# Designing a minibinder for a Flavobacteriaceae lipocalin

The target is a lipocalin family protein from Flavobacteriaceae. Its site offers aromatic and aliphatic side chains, an accessible strand edge and several charged groups.

Target sequence: MNSYKLLVIILLLSLTVSCNSDDDAPQPQDPLIGEWTLSQRFQNDVEINLGDCFINDAVTFIADGMLESIFHRVTLEDECIFSHDATGTWENLGNNKYFMTEGEEGIYNCEINDAGNVFTLEFTWDFLGETIEQKDILVKKQ

Starting binder, 94 residues: PLRHLLNQMGIHSAEYGPDQPDEAQEVISKYESEDYDDEYEEDFDDEDYGGPYTVRRLEFENFVLQIIYFENGSVIIAKIPKSHPIAQKFLKRK

Predicted complex (target, then binder):
């Protein structure tokens, strides 16, 4: 092993450590960060009536990789009530793909419009043996 | 997780734990006393929903009442409009 080759490797490693100054530079904030409320839902290309209740459902994506969500339900007597809160994690995988652990853990296709105020989520899931193709449209809370 | 899916469907529902059998039956009995057109049951064994369960459906004029009985004694009751996409799948299969 040539000593100058080892010296160059150590120097290059030192330069990469010094180049950690890129970690100090502001990185563009992920456009998903923020609070979003449910605006529209489509299942198998049919718009679902969200009423006055489900439009209160929200999800917040936090810069530290945590997410928080709040969900509602409607009783058999048509009363809107709080259902539950949930927490999870999220990670940007690139190419409009995100890994999320709240709800069904997995990779989601997430598209955010150019203005950064509309978030479209598309996925499929099974309900008692029936396949549902779902599209949710969420709007950013002020 | 099935309650979350019902909320996701936009379906009106009630859930009763294994400690609430009388409350669940009271609600079910109110619908059973009404004039419904048809009734059927299906048994499932699906680990995704926590093991064995039975789906019972009462077909009314404008909706289907879906009752899910879990092995642990919990019960989920859903009122599914016939206009809902999932109800049309159920009605075609029966």
């Amino acid at each position: 092993m040539n000593s100058y080759k080892l010296l160059v490797i150590i120097l290059l490693l030192s330069l990469t450590v010094s180049c950690n100054s890129d970690d100090d530079a502001p990185q563009p904030q992920d456009p998903l960060i923020g609070e979003w409320t449910l605006s529209q839902r489509f299942q198998n290309d049919v718009e679902i009536n969200l009423g006055d209740c489900f439009i209160n459902d929200a999800v917040t994506f936090i810069a530290d990789g945590m997410l928080e969500s709040i969900f509602h339900r409607v009783t058999l007597e048509d009363e809107c009530i709080f259902s539950h809160d949930a927490t999870g994690t999220w990670e940007n995988l690139g190419n409009n793909k995100y890994f999320m652990t709240e709800g069904e853990e997995g990779i989601y296709n997430c598209e955010i419009n150019d203005a950064g105020n509309v978030f479209t989520l598309e996925f499929t899931w099974d309900f008692l043996g029936e396949t549902i193709e779902q599209k949710d449209i969420l709007v950013k809370k002020q | 997780p099935l309650r979350h899916l019902l909320n996701q469907m936009g379906i009106h529902s009630a859930e009763y734990g294994p400690d609430q059998p009388d409350e669940a039956q009271e609600v079910i009995s109110k619908y059973e006393s009404e004039d419904y057109d048809d009734e059927y049951e299906e048994d499932f064994d699906d680990e995704d929903y926590g093991g064995p369960y039975t789906v019972r459906r009462l077909e009314f004029e404008n909706f289907v009442l879906q009752i899910i009985y879990f092995e642990n004694g919990s019960v989920i009751i859903a009122k599914i409009p016939k206009s809902h996409p999932i109800a049309q799948k159920f009605l075609k299969r029966k």

Every effect described here comes from comparing predicted interfaces, so structures and outcomes alike are computed rather than measured.

## Helix 1 and the adjoining strand

Q: Could Leu5Gln + Asn7Gln strengthen binding to the target?

A: No, predicted binding stays about level. In binder helix 1, Gln5 keeps leucine's contacts with target Trp125 and Phe127 and adds a hydrogen bond to the Asp126 backbone. Position 7 trades target Arg73 and a hydrogen bond to Ser83 for packing against Phe71 and His72. Gains and losses may cancel, and the starting design stays.

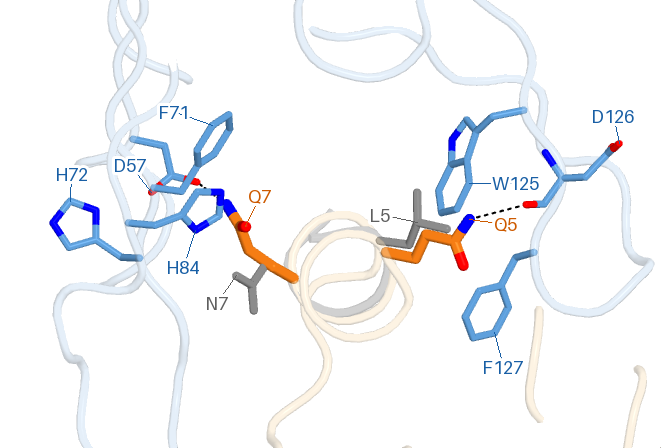
Leu5Gln + Asn7Gln, with old side chains gray, new ones orange, and target residues including Phe71, His72, Trp125 and Phe127 blue. Throughout, dashed lines are the polar contacts of just the one model drawn; the description keeps to bonds found in a majority of the models.

Q: Does His12Glu + Ser13Gln raise, lower or preserve binding?

A: It raises predicted binding, and both changes carry forward. Binder loop residue 12 loses its hydrogen bond to target Asp78, placing a like charge nearby, but now reaches Leu76 as well as Val74. In strand 1, Gln13 lies against target Arg73 and extends backbone pairing from Val74 to Leu76. Fuller strand pairing may outweigh the repulsion, though neither change is tested alone.

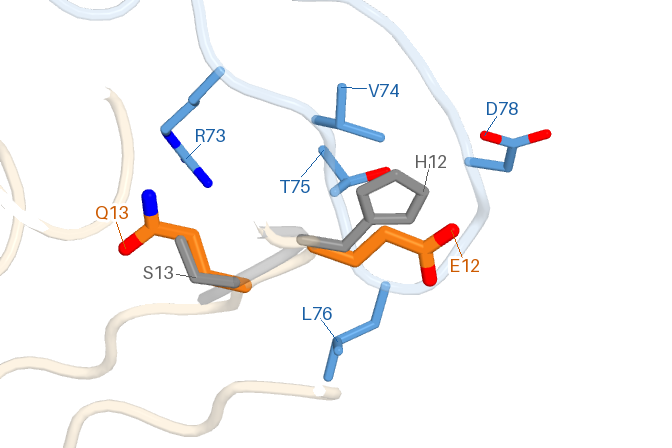
His12Glu + Ser13Gln beside target Arg73, Val74, Leu76 and Asp78.

Q: Is this binder improved by His4Ser + Leu5Ile?

A: It appears not; modelled binding is far worse than for the best design so far. Binder His4 rests against target His84 and hydrogen-bonds to it, whereas the small serine hardly reaches it. Ile5 still meets target Trp125 and Phe127, but its beta-branched side chain may suit the helix less well. Either change could be responsible.

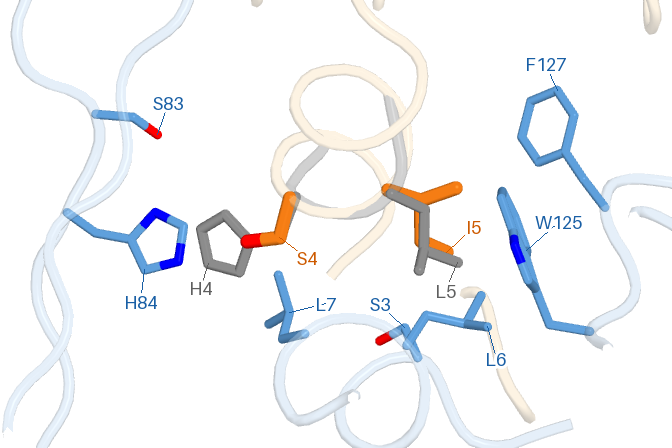
His4Ser + Leu5Ile with target Ser83, His84, Trp125 and Phe127.

## The hydrophobic patches and their borders

Q: Would you expect Gln8Met + Ile86Val to help this binder engage the target?

A: No, the pair is expected to hinder engagement. Met8 keeps the backbone hydrogen bonds to target Arg41 and Gln43 and adds contact with Phe123, but lacks glutamine's polar tip. In helix 3, the shorter Val86 loses target Glu130. Binder His4 also lets go of target His84, so the cost may be spread across the interface.

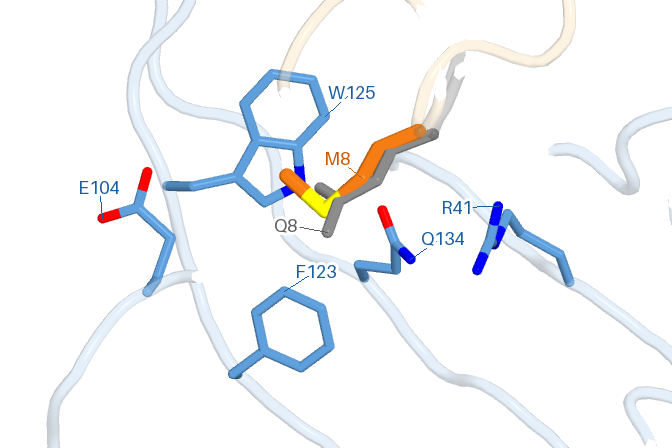
Gln8Met among target Arg41, Phe123, Trp125 and Gln134.

Q: Could Leu6Met + Phe44Tyr boost affinity?

A: No, predicted affinity falls. Binder Leu6 touches target Phe127, and Phe44 in binder strand 2 touches target Leu128; neither replacement holds a lasting contact. A more flexible chain and an added hydroxyl may fit this nonpolar patch less snugly.

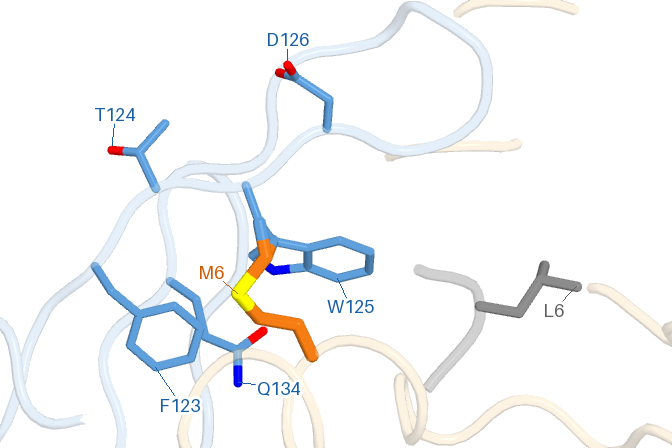
Leu6Met, with the old binder laid onto the new pose, and target Phe123, Trp125 and Asp126.

Q: Does Ala14Val raise, lower or preserve binding?

A: It lowers predicted binding sharply. Ala14, in binder strand 1, sits against target Leu76, and with valine the binder can no longer be placed reliably. Crowding is plausible, but there are no dependable new contacts to confirm it.

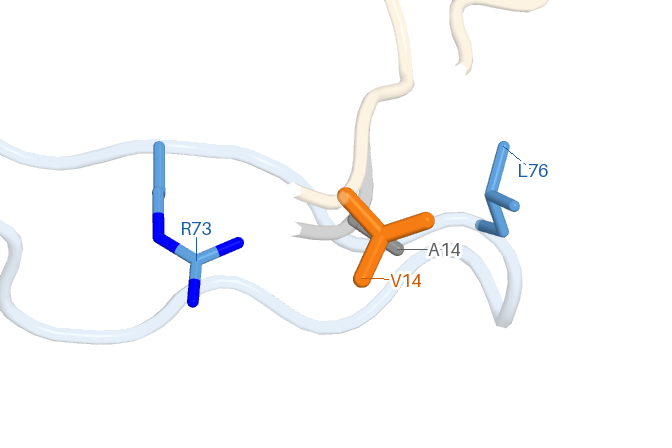
Ala14Val with target Arg73 and Leu76.

Q: Is the design improved by Phe44Tyr + Tyr49Trp?

A: It appears not; computed binding worsens. Tyr44 only grazes target Leu128. In a binder loop, Trp49 lies against target Asp126 and Phe127 but gives up tyrosine's hydrogen bond to the Asp126 backbone. Both candidates carrying Tyr44 lose ground, which casts suspicion on it without isolating it.

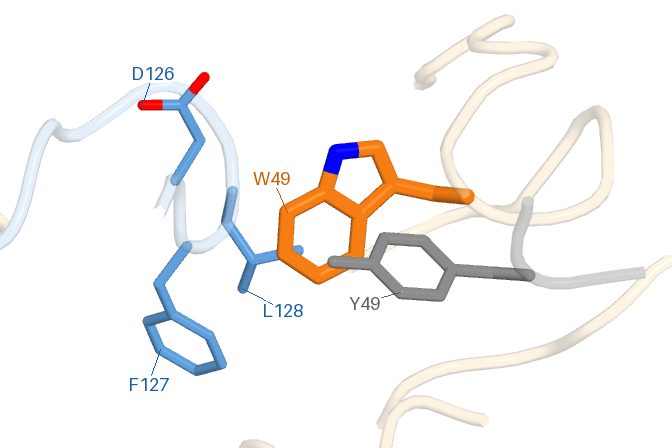
Tyr49Trp beside target Asp126, Phe127 and Leu128.

Q: Would you expect Asn7Met to help engagement?

A: No, it is predicted to hinder it. Binder Asn7 hydrogen-bonds to target Ser83 and touches Arg73, while methionine finds no steady partner. Binder neighbours Leu5, Gln8 and Met9 also shed contacts, suggesting that a polar side chain here helps seat helix 1.

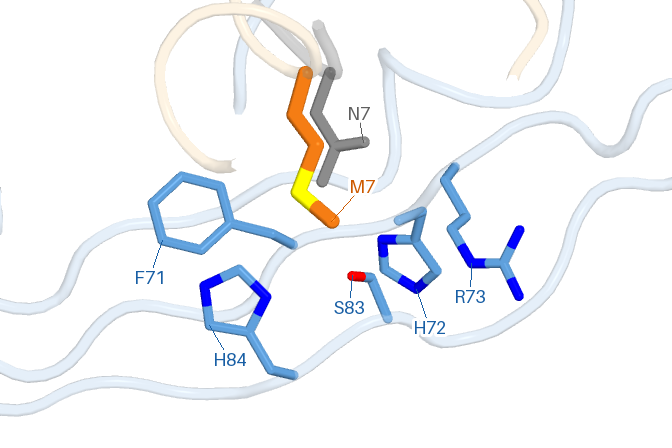
Asn7Met with target Arg73, Ser83 and His84.

## The binder's loops and strand 2

Q: Could Ile11Val + Tyr36Phe strengthen binding?

A: Yes, predicted binding improves, and both changes join the best design so far. Ile11 skims target Phe54 and Val74, Val11 skims only Val74, and binder position 36 has no stable target contact in either form. Elsewhere, binder Ile86 gains target Trp125 while other contacts disappear. The contacts do not explain the gain from these loop changes.

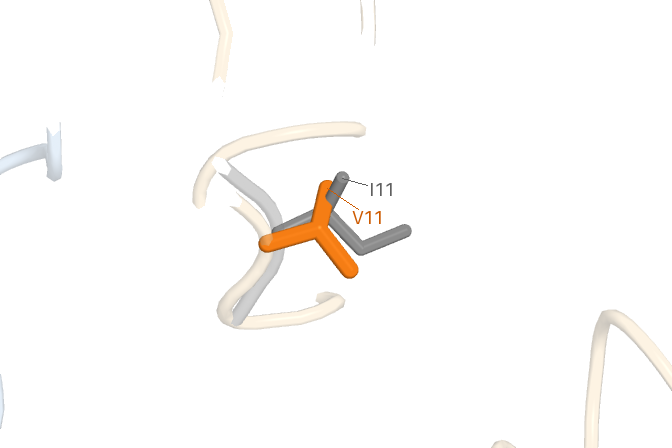
Ile11Val, with no target residue close enough to be drawn.

Q: Does Phe44Leu raise, lower or preserve binding?

A: It lowers modelled binding. Leucine still meets target Leu128, although binder Leu2 no longer does. Since this change comes alone, the broader phenyl ring seems to fill the space better than a smaller aliphatic group.

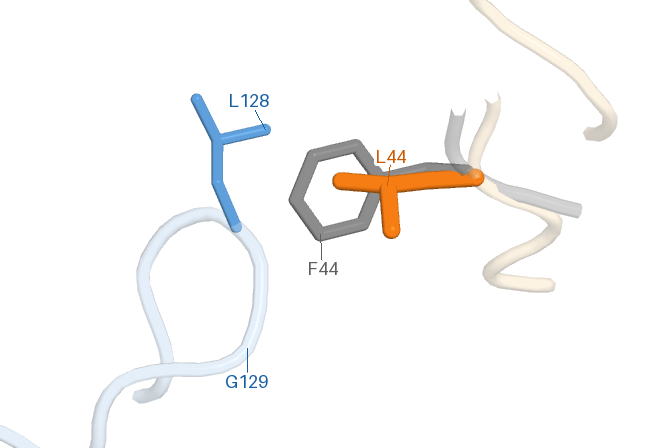
Phe44Leu beside target Leu128 and Gly129.

## Polar contacts along helix 1 and strand 1

Q: Is this binder improved by Leu5Phe + Gln8Asn?

A: It appears not; predicted binding weakens. Phe5 meets the same target rings as leucine, Trp125 and Phe127. Asn8 keeps the backbone hydrogen bonds but loses target Gln134, and binder Leu2 slips off target Phe127 and Leu128. Extra bulk at position 5 or shorter reach at 8 could account for this.

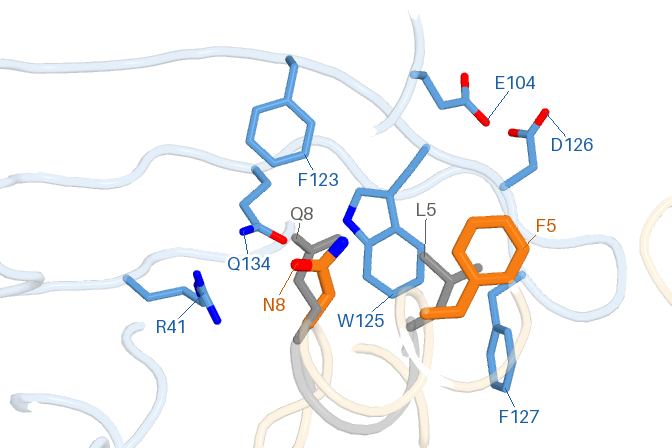
Leu5Phe + Gln8Asn among target Arg41, Trp125, Phe127 and Gln134.

Q: Would you expect Asn7Gln + Glu12Ser to help engagement?

A: No, weaker engagement is expected. Gln7 keeps the hydrogen bond to target Ser83 and adds one to the His72 backbone. Ser12 replaces the like-charge pairing with a hydrogen bond to target Asp78, but stops packing against Thr75 and Asp78. Lost packing, here and elsewhere, may matter more than the added bonds.

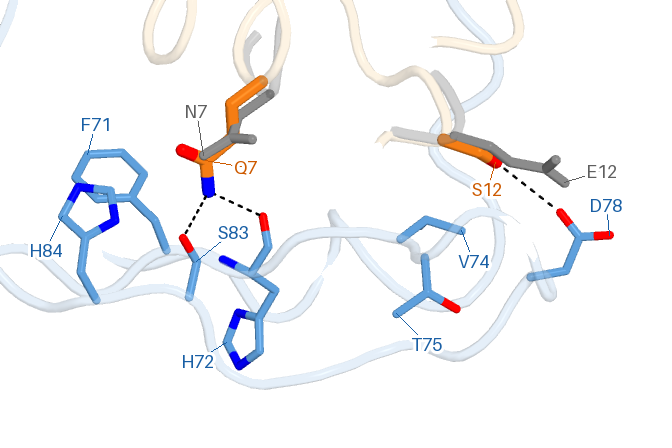
Asn7Gln + Glu12Ser with target His72, Thr75, Asp78 and Ser83.

Q: Could Gln13Asp boost affinity?

A: No, computed affinity stays about level, so Gln13 remains. Aspartate forms a salt bridge with target Arg73 and preserves backbone pairing with Val74. The cost of stripping water from the charges may offset their attraction.

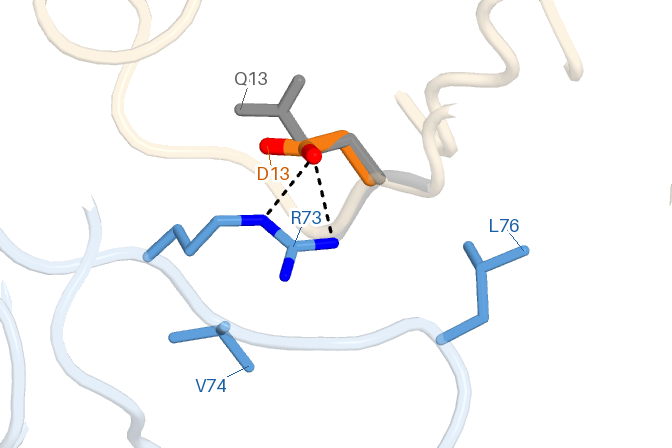
Gln13Asp beside target Arg73, Val74 and Leu76.

## Around target Phe127 and Leu128

Q: Does Leu6Gln + Lys79Arg raise, lower or preserve binding?

A: It roughly preserves predicted binding, and neither change is kept. Like leucine, Gln6 leans on target Phe127, perhaps through its methylene groups. In binder strand 5, both lysine and arginine merely brush target Leu76.

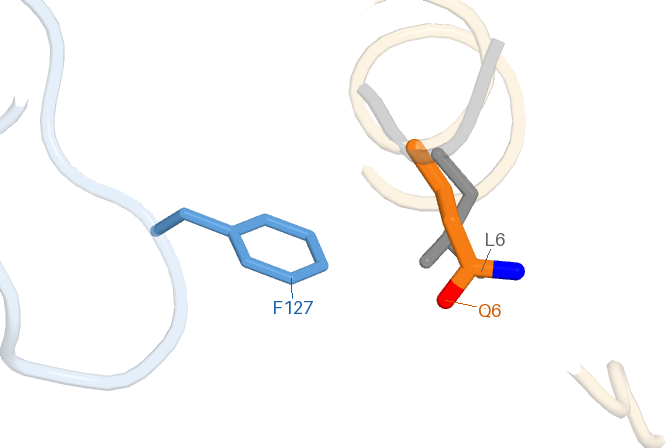
Leu6Gln beside target Phe127.

Q: Is the design improved by Met9Leu?

A: It appears so; predicted binding strengthens, and the change is kept. In the best design so far, Met9 contacts target Phe127, whereas Leu9 reaches Trp125 too. Leucine is less flexible and may nestle against both rings more readily. Binder His84 also gains a hydrogen bond to target Gln43.

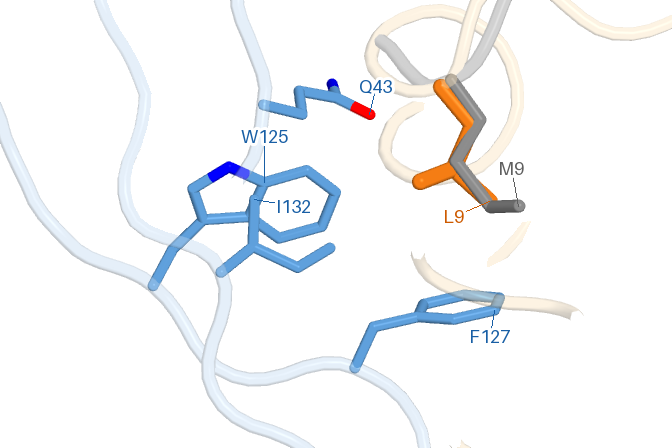
Met9Leu among target Gln43, Trp125, Phe127 and Ile132.

Q: Would you expect Tyr53Leu to help engagement?

A: No, modelled engagement seems unaffected, and Tyr53 stays. In binder strand 3, leucine scarcely reaches target Leu128, which tyrosine rests against. A new hydrogen bond from binder Tyr49 to that residue's backbone may compensate.

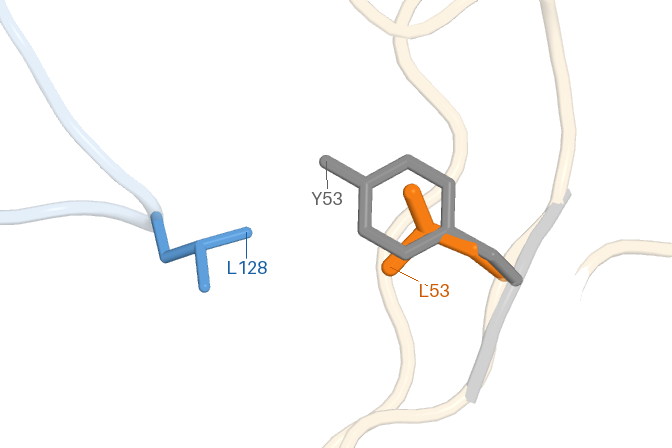
Tyr53Leu beside target Leu128.

## The whole interface

The best design overall carries Met9Leu + Ile11Val + His12Glu + Ser13Gln + Tyr36Phe. It is predicted to bind far better than the start, with a confidently modelled interface.

Final sequence: PLRHLLNQLGVEQAEYGPDQPDEAQEVISKYESEDFDDEYEEDFDDEDYGGPYTVRRLEFENFVLQIIYFENGSVIIAKIPKSHPIAQKFLKRK

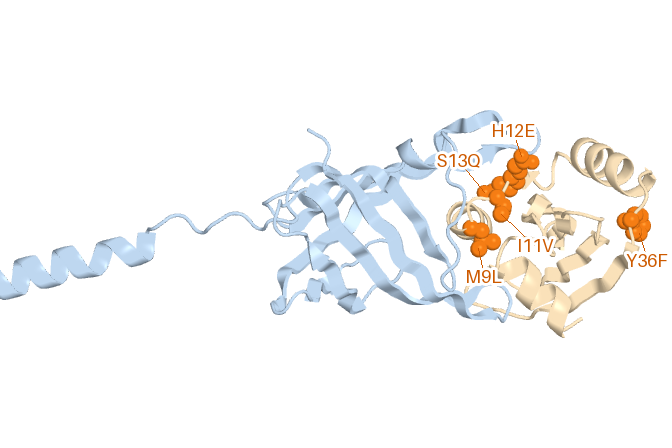
The final complex, with the target pale blue, the binder pale orange and side chains that differ from the start as orange spheres.

The predictions favor hydrophobic cover for target Trp125, Phe127 and Leu128, especially from binder Leu9 and Phe44. Leucines 5 and 6 add to that cover, though glutamine is tolerated at each in paired changes. On the polar side of helix 1, they favor His4 facing target His84, an amide at 7 near target Ser83, and Gln8 reaching target Gln134.

Along target Val74 to Leu76, the favored binder combines Glu12, backbone pairing at 13 and a small alanine at 14. Binder helix 3 supplies nonpolar packing from Pro85, Ile86 and Phe90, plus salt bridges from Lys89 and Arg93 to target Glu130, though none of these positions is tested alone.

The predictions argue against valine at 14, methionine at 7 and leucine at 44, and, with less certainty about the cause, against Tyr44 and His4Ser + Leu5Ile. Overall they favor keeping close packing over trading it for extra hydrogen bonds.